# Reading a minibinder interface on the RelE toxin

This site on RelE, a toxin from Bacilli, poses a mixed chemical problem: exposed hydrophobic side chains lie among lysines, arginines and glutamates, and covering the greasy surface risks stripping water from the charges beside it. The binder here is a helical protein of 75 residues. All structures and effects described come from computational prediction, and none is measured.

Target sequence: MKKYNFDVYEKENGEAPFLEYLDSLDVKSRAKILRAITIVEDFGVHSPPGYIDHLDDGIYELRVKFSSNIFRCLYFHFSNNKYIITHGFTKKTQKTPSREITKSKEYRKDYLERKGDKDEK

Starting binder: GEERKRRLREAIADLTVFLRFFQDRLARAQEAAARSKARGKTDMMREDADGLRRYREIIGGNRAAIAENARLLAQ

A model of the two together, with the target as the first chain:
Amino acid sequence: MKKYNFDVYEKENGEAPFLEYLDSLDVKSRAKILRAITIVEDFGVHSPPGYIDHLDDGIYELRVKFSSNIFRCLYFHFSNNKYIITHGFTKKTQKTPSREITKSKEYRKDYLERKGDKDEK
Amino acid sequence: GEERKRRLREAIADLTVFLRFFQDRLARAQEAAARSKARGKTDMMREDADGLRRYREIIGGNRAAIAENARLLAQ
């Protein structure tokens, strides 16, 4: 049984920032990211060290280090074991830029406003 | 050459990871759509249908890319 169930955020117009991010990467980097997502789905909070971290106010980060890059996927908890990936970005430094955290919070707000319900889904 | 074939095999393997990921997402979306229909949640049914369409499109494109790389590998 999976500990986390990741879904991907879509804007009202149907665009999915995380899928656009994946599309911008080479195939090998994409595969590494999707493999890491699968591992985190299997282990949740017990994921190996360095895979996930809490950033701020319920925004979490899934990290993948590959070829001297750090690929980062920001996500939040929606309900039960369902987590929503808002977007991804690549950064060589260790610190996640505050603008990316803010962006993830804006996507979360949009998601919650359109999904609306905390029960009966 | 050997390098070209190795690159094609690696691309196929990586695209297969992508394919499996979205096939799993499609299966989850199908279960969610069935749950929404059983409960009569019309708004959720439309949202579920949009997600199904997007995942099917991604899966289809990825299958085509795998098939093309496999075809080149066979040459």

Each mutant is built on, and compared with, the best design so far, called the reference. All mutations are in the binder.

## Helix 1 and positions outside the interface

The first mutant is p.Val17Gln, at a helix 1 valine that rests against target Ala31. Predicted affinity is much lower, and the binder has no reliable placement. A longer, polar side chain probably fits poorly against alanine's small nonpolar surface.

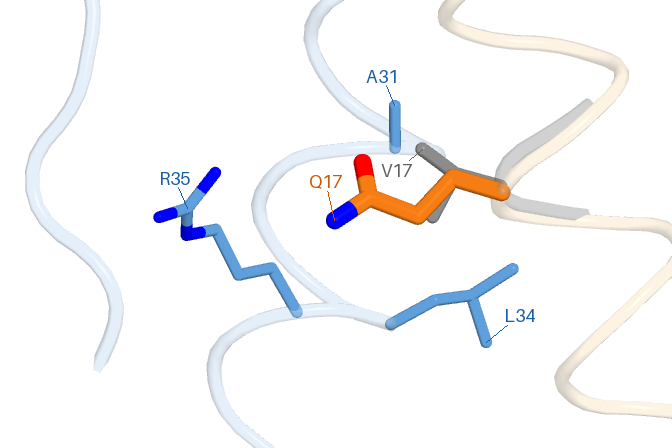
The p.Val17Gln site with target Ala31, Leu34 and Arg35, showing the old side chain in gray, the new one in orange and target residues in blue. Here and below, any dashes link polar atoms that lie close in one sampled model; the text goes by what most predictions agree on, which may be fewer bonds.

In p.Val17Asp + p.Arg25His, the same valine changes along with an arginine that hydrogen-bonds to the backbone of target Phe6 and pairs with target Glu41. This mutant is far less likely to bind, by the model, and its docking is uncertain. Burying a carboxylate or losing the arginine's reach and charge could each be responsible.

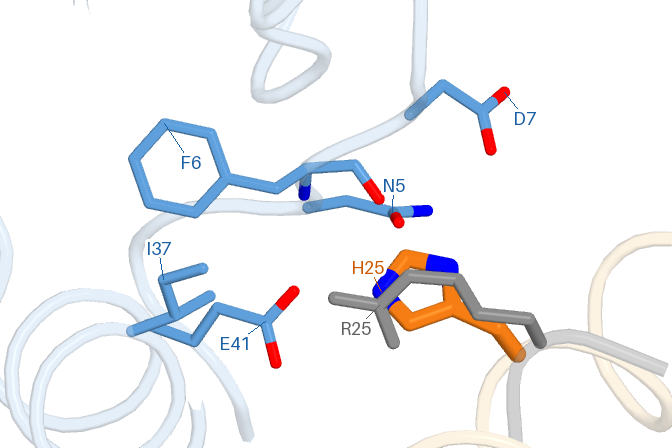
The p.Arg25His mutation, overlaid on the earlier pose, near target Phe6 and Glu41.

On helix 2, p.Thr42Asp + p.Leu52Glu replaces residues with no lasting target contact. The pair is predicted to be neutral. Neither new carboxylate engages RelE, which probably explains the indifference.

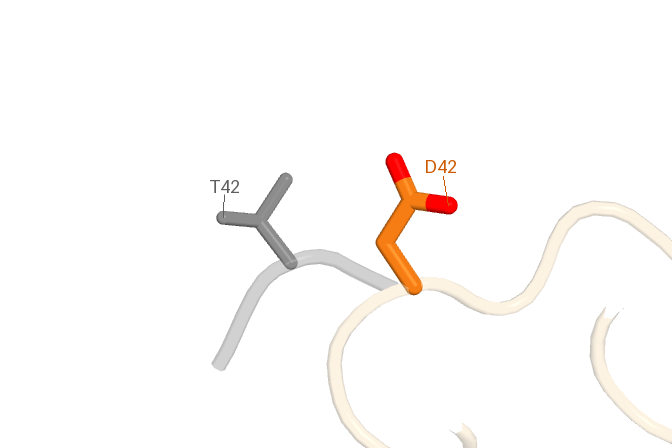
The p.Thr42Asp site, with no target residue near enough to draw.

## Helix 2 and the target loop around Gly14

Next is p.Lys41Met + p.Arg54Tyr. Binder Lys41 sits in a loop without a steady partner, while Arg54 on helix 2 forms a salt bridge with target Glu10, lies against target Gly14 and hydrogen-bonds to its backbone. The modelled interface deteriorates severely, leaving no dependable pose. The arginine's contacts make it the likelier cause, though the two mutations are confounded.

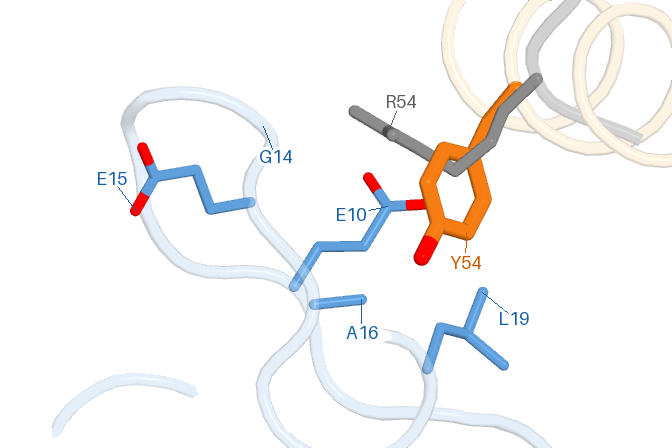
The p.Arg54Tyr site beside target Glu10, Gly14 and Leu19.

With p.Arg54Ile, that partner of target Glu10 and Gly14 changes alone. Predicted affinity is lower, and the binder again cannot be placed with confidence. Isoleucine's side chain offers neither charge nor hydrogen bonds, suggesting that this target loop suits a long polar donor.

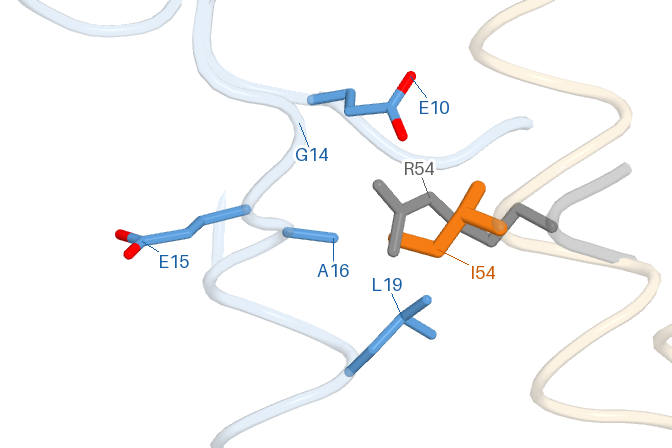
The p.Arg54Ile site with target Glu10, Gly14 and Leu19.

One helical turn away, p.Asp50Arg reverses the charge of a residue with no stable contact. Predicted affinity is much higher, and this mutant becomes the reference. Arg50 hydrogen-bonds to the backbone of target Glu12 and leans on Gly14. Elsewhere, binder Met44 now meets target Lys115, and binder Glu47 pairs with target Arg114. Replacing a negative charge near an acidic loop with a long cation plausibly helps seat all of helix 2.

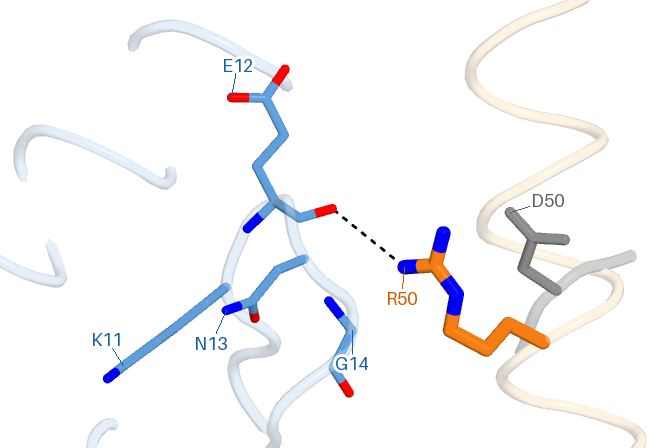
The p.Asp50Arg site facing target Lys11, Glu12, Asn13 and Gly14.

## Charged and hydrophobic contacts along helix 1

The mutation p.Arg25Lys alters the residue holding the target's Phe6 backbone and Glu41. It is predicted to be tolerated, and the reference keeps arginine. Lysine preserves both interactions, apparently because it too is long and positive. It sits near the like charge of target Lys2, but binder Asp24 gains a salt bridge to that residue, and binder Lys41 reaches the backbone of target Lys118.

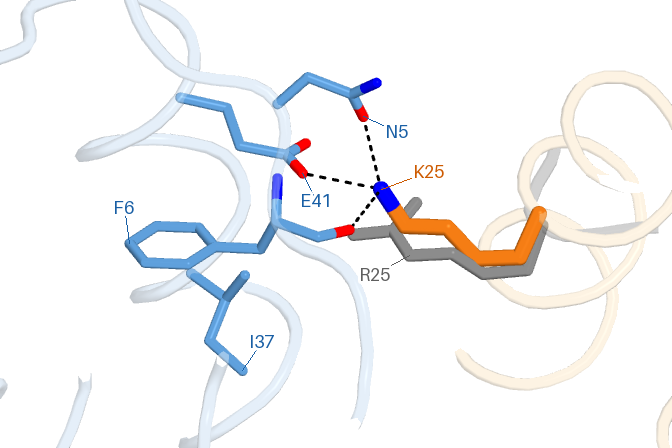
The p.Arg25Lys site with target Asn5, Phe6, Ile37 and Glu41.

Binder Glu10 forms a salt bridge with target Lys28, and p.Glu10Trp puts a large aromatic ring there. The mutant is less likely to bind, by the model. Tryptophan finds no steady partner, so an ion pair seems to be given up for nothing.

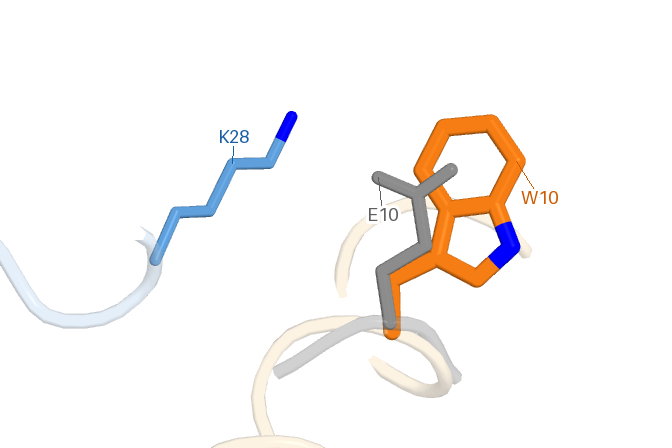
The p.Glu10Trp site next to target Lys28.

In p.Phe18Tyr, a hydroxyl is added to a ring nestled among target Val27, Arg30, Ala31 and Leu34. Predicted affinity is essentially unchanged, and the mutation is not retained. Tyrosine keeps only the Arg30 and Leu34 contacts, which suggests some latitude in how this spot is filled.

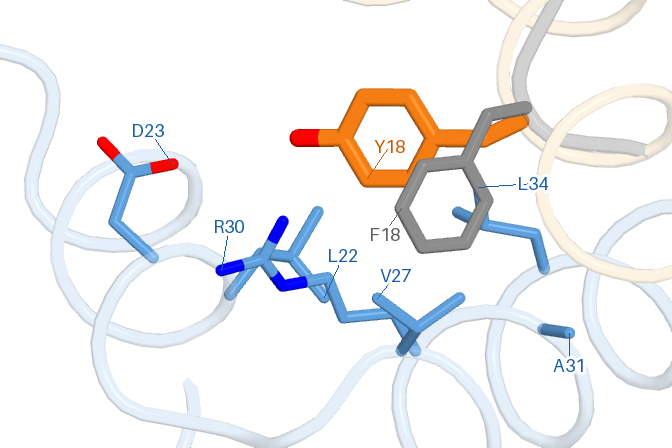
The p.Phe18Tyr site among target Val27, Arg30, Ala31 and Leu34.

The same substitution moves along the helix in p.Phe21Tyr + p.Arg39Asn. Phe21 covers target Leu34 and Ile37, whereas Arg39 only grazes target Asp119 and Glu120. The combination is predicted to be strongly deleterious. Tyr21 keeps the ring's contacts and Asn39 has no stable ones, while binder Met44 loses target Lys115 and binder Arg50 loses its bond to target Glu12. A hydroxyl may be costly to bury here, but the effect cannot be pinned on either mutation.

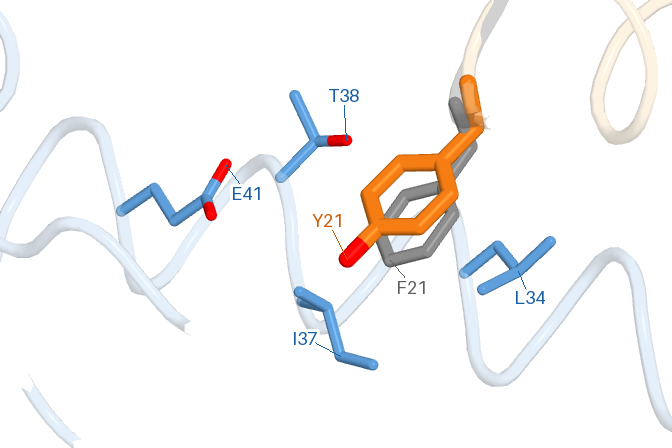
The p.Phe21Tyr site with target Leu34, Ile37, Thr38 and Glu41.

With p.Phe18Ile + p.Lys41Asp, the ring over target Val27, Arg30, Ala31 and Leu34 is replaced, as is the loop lysine that now brushes target Lys118. The modelled interface improves greatly, and both mutations join Arg50 in the reference. Ile18 contacts target Arg30, Ala31 and Leu34, Asp41 forms a salt bridge with Lys118, and binder Phe22 newly reaches Leu34. Turning repulsion into attraction may help, as may making room for Phe22, but neither mutation is tested alone.

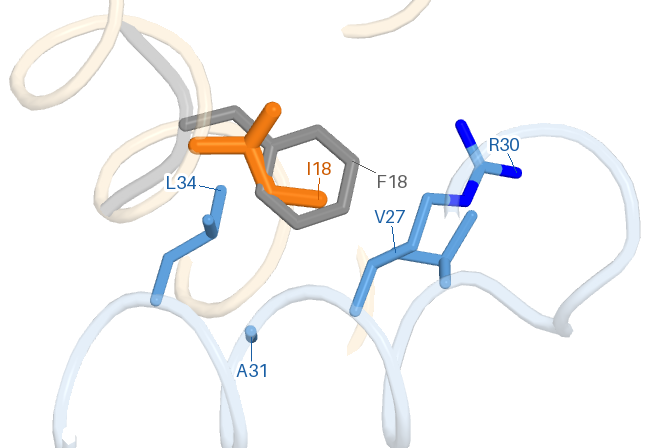
The p.Phe18Ile site against target Val27, Arg30, Ala31 and Leu34.

Now consider p.Asp14Glu + p.Phe21His. Asp14 touches target Ala31 and Lys28, pairing with the lysine's charge, and Phe21 lies on target Leu34 and Ile37. Predicted affinity is lower. Both new residues keep those neighbours, but the salt bridge from position 14 disappears. That loss, or a more polar ring on an aliphatic surface, could account for the drop.

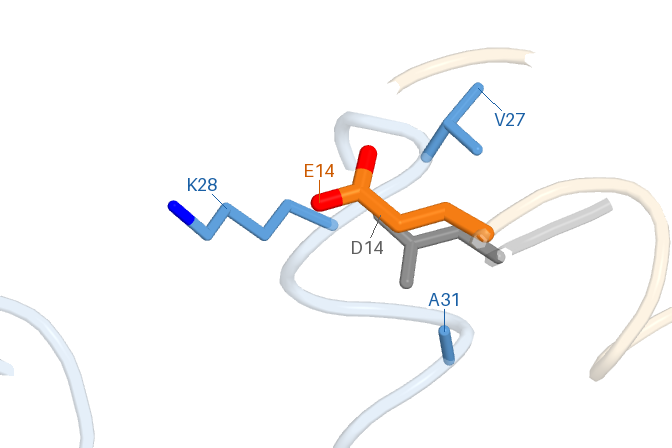
The p.Asp14Glu site with target Val27, Lys28 and Ala31.

## The helix ends flanking the binder's loop

Near the start of helix 2, p.Asp43Lys flips a charge that has no regular target partner. Predicted affinity stays about level, so the reference stands. Lysine makes no lasting contact either, and presumably faces solvent.

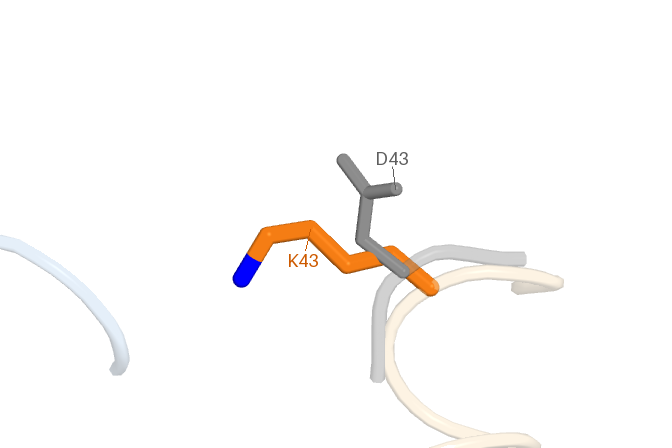
The p.Asp43Lys site, with no target residue within drawing range.

Late in helix 1, p.Arg35Tyr changes another unengaged residue. This is predicted to be neutral and is not carried forward. The tyrosine just skims target Asp119, probably too lightly to matter.

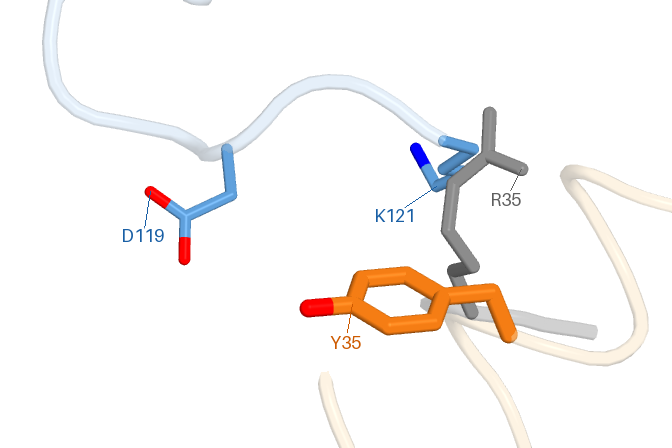
The p.Arg35Tyr site near target Asp119 and Lys121.

## Around the target's Phe6 strand and Glu41

The mutant p.Phe21Asn + p.Arg25His changes both the ring on target Leu34 and Ile37 and the arginine linking target Phe6 and Glu41. It is predicted to be severely damaging, and no trustworthy complex emerges. Hydrophobic cover and a neighbouring polar anchor are probably lost together, in unknown shares.

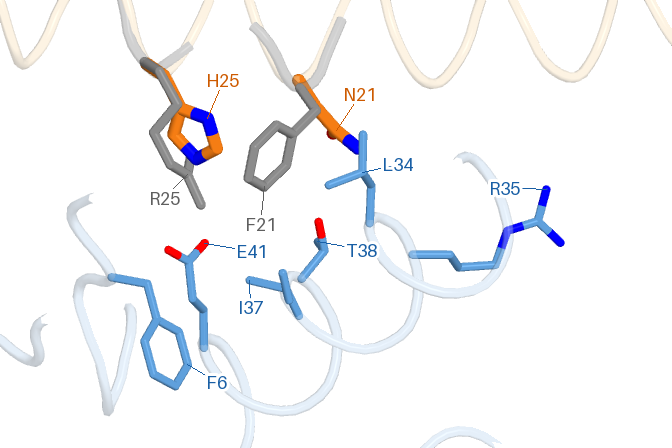
The p.Phe21Asn + p.Arg25His mutant, overlaid on the earlier pose, with target Phe6, Leu34, Ile37 and Glu41.

In p.Arg25Val + p.Arg54Tyr, that same arginine changes alongside Arg54, which in this reference bonds to the backbone of target Gly14 and rests on target Leu19. Predicted affinity is far lower. Val25 scarcely reaches Phe6, and Tyr54 keeps only Leu19. Binder Val17 also loses target Ala31, and binder Arg28 loses its bonds to target Asn5 and Glu41, suggesting that the disruption spreads along helix 1.

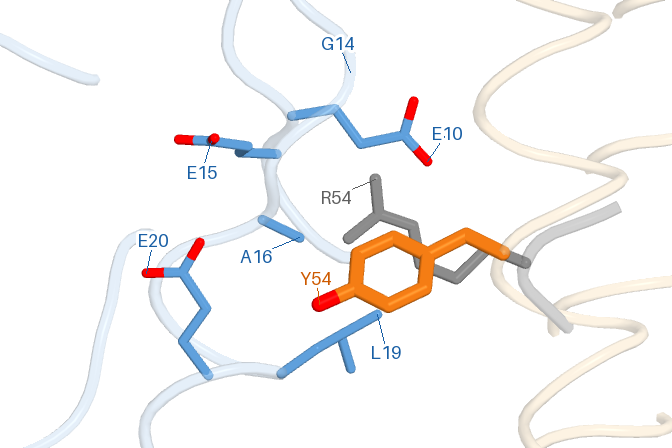
The p.Arg54Tyr site with target Glu10, Gly14, Leu19 and Glu20.

The pair p.Arg28Gln + p.Arg54Glu again changes the partner of target Gly14 and Leu19. Binder Arg28, though close to the positive target Lys2, hydrogen-bonds to target Asn5 and the Phe6 backbone and pairs with Glu41. The modelled interface deteriorates sharply. Gln28 holds no steady contact, Glu54 bonds to target His46 instead, and binder Phe22 and Glu47 lose target Leu34 and Lys115, respectively. The binder appears to shift, perhaps because its hold on the strand weakens while the acidic loop repels Glu54.

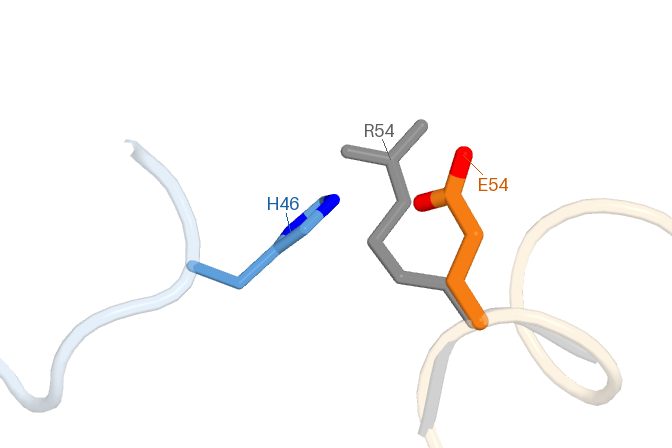
The p.Arg54Glu site near target His46, with the old binder overlaid on the new pose.

## What RelE asks of a binder

The best design is p.Phe18Ile + p.Lys41Asp + p.Asp50Arg, with a confidently modelled interface and much higher predicted affinity than the start.

Its sequence: GEERKRRLREAIADLTVILRFFQDRLARAQEAAARSKARGDTDMMREDARGLRRYREIIGGNRAAIAENARLLAQ

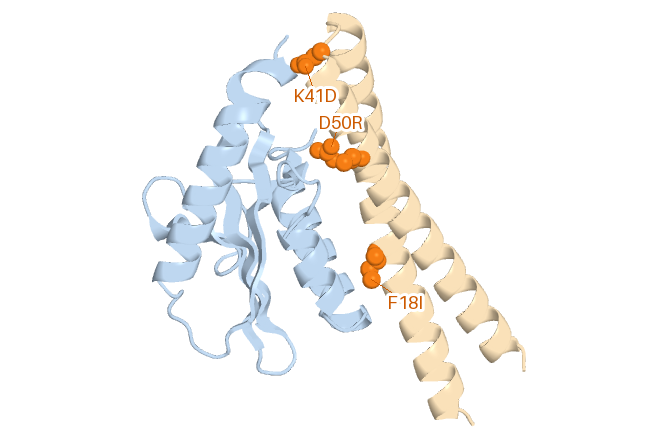
The whole complex, with the target pale blue, the binder pale orange and side chains that differ from the start as orange spheres.

The predictions favor a nonpolar stripe on helix 1, formed by Leu15, Val17, Ile18, Phe21 and Phe22, over target Leu19, Val27, Ala31, Leu34 and Ile37. Position 18 accepts aromatic or branched side chains. Position 17 is best kept small and nonpolar, and every mutant with a more polar residue at 21 fares worse, although each carries a second mutation.

Around that stripe, they favor long cations that can reach the target's backbone: arginine or lysine at 25 and arginine at 28 for target Phe6 and Glu41, and arginines at 50 and 54 for the acidic loop around target Gly14. Acidic binder residues at 10, 14, 41 and 47 complement target Lys28, Arg114, Lys115 and Lys118.

Avoid trading those charged contacts for short or uncharged side chains, or putting polar groups into the centre of the stripe. Binder positions 35, 42, 43 and 52 are predicted to tolerate the substitutions tried, making them the most plausible places to adjust surface properties.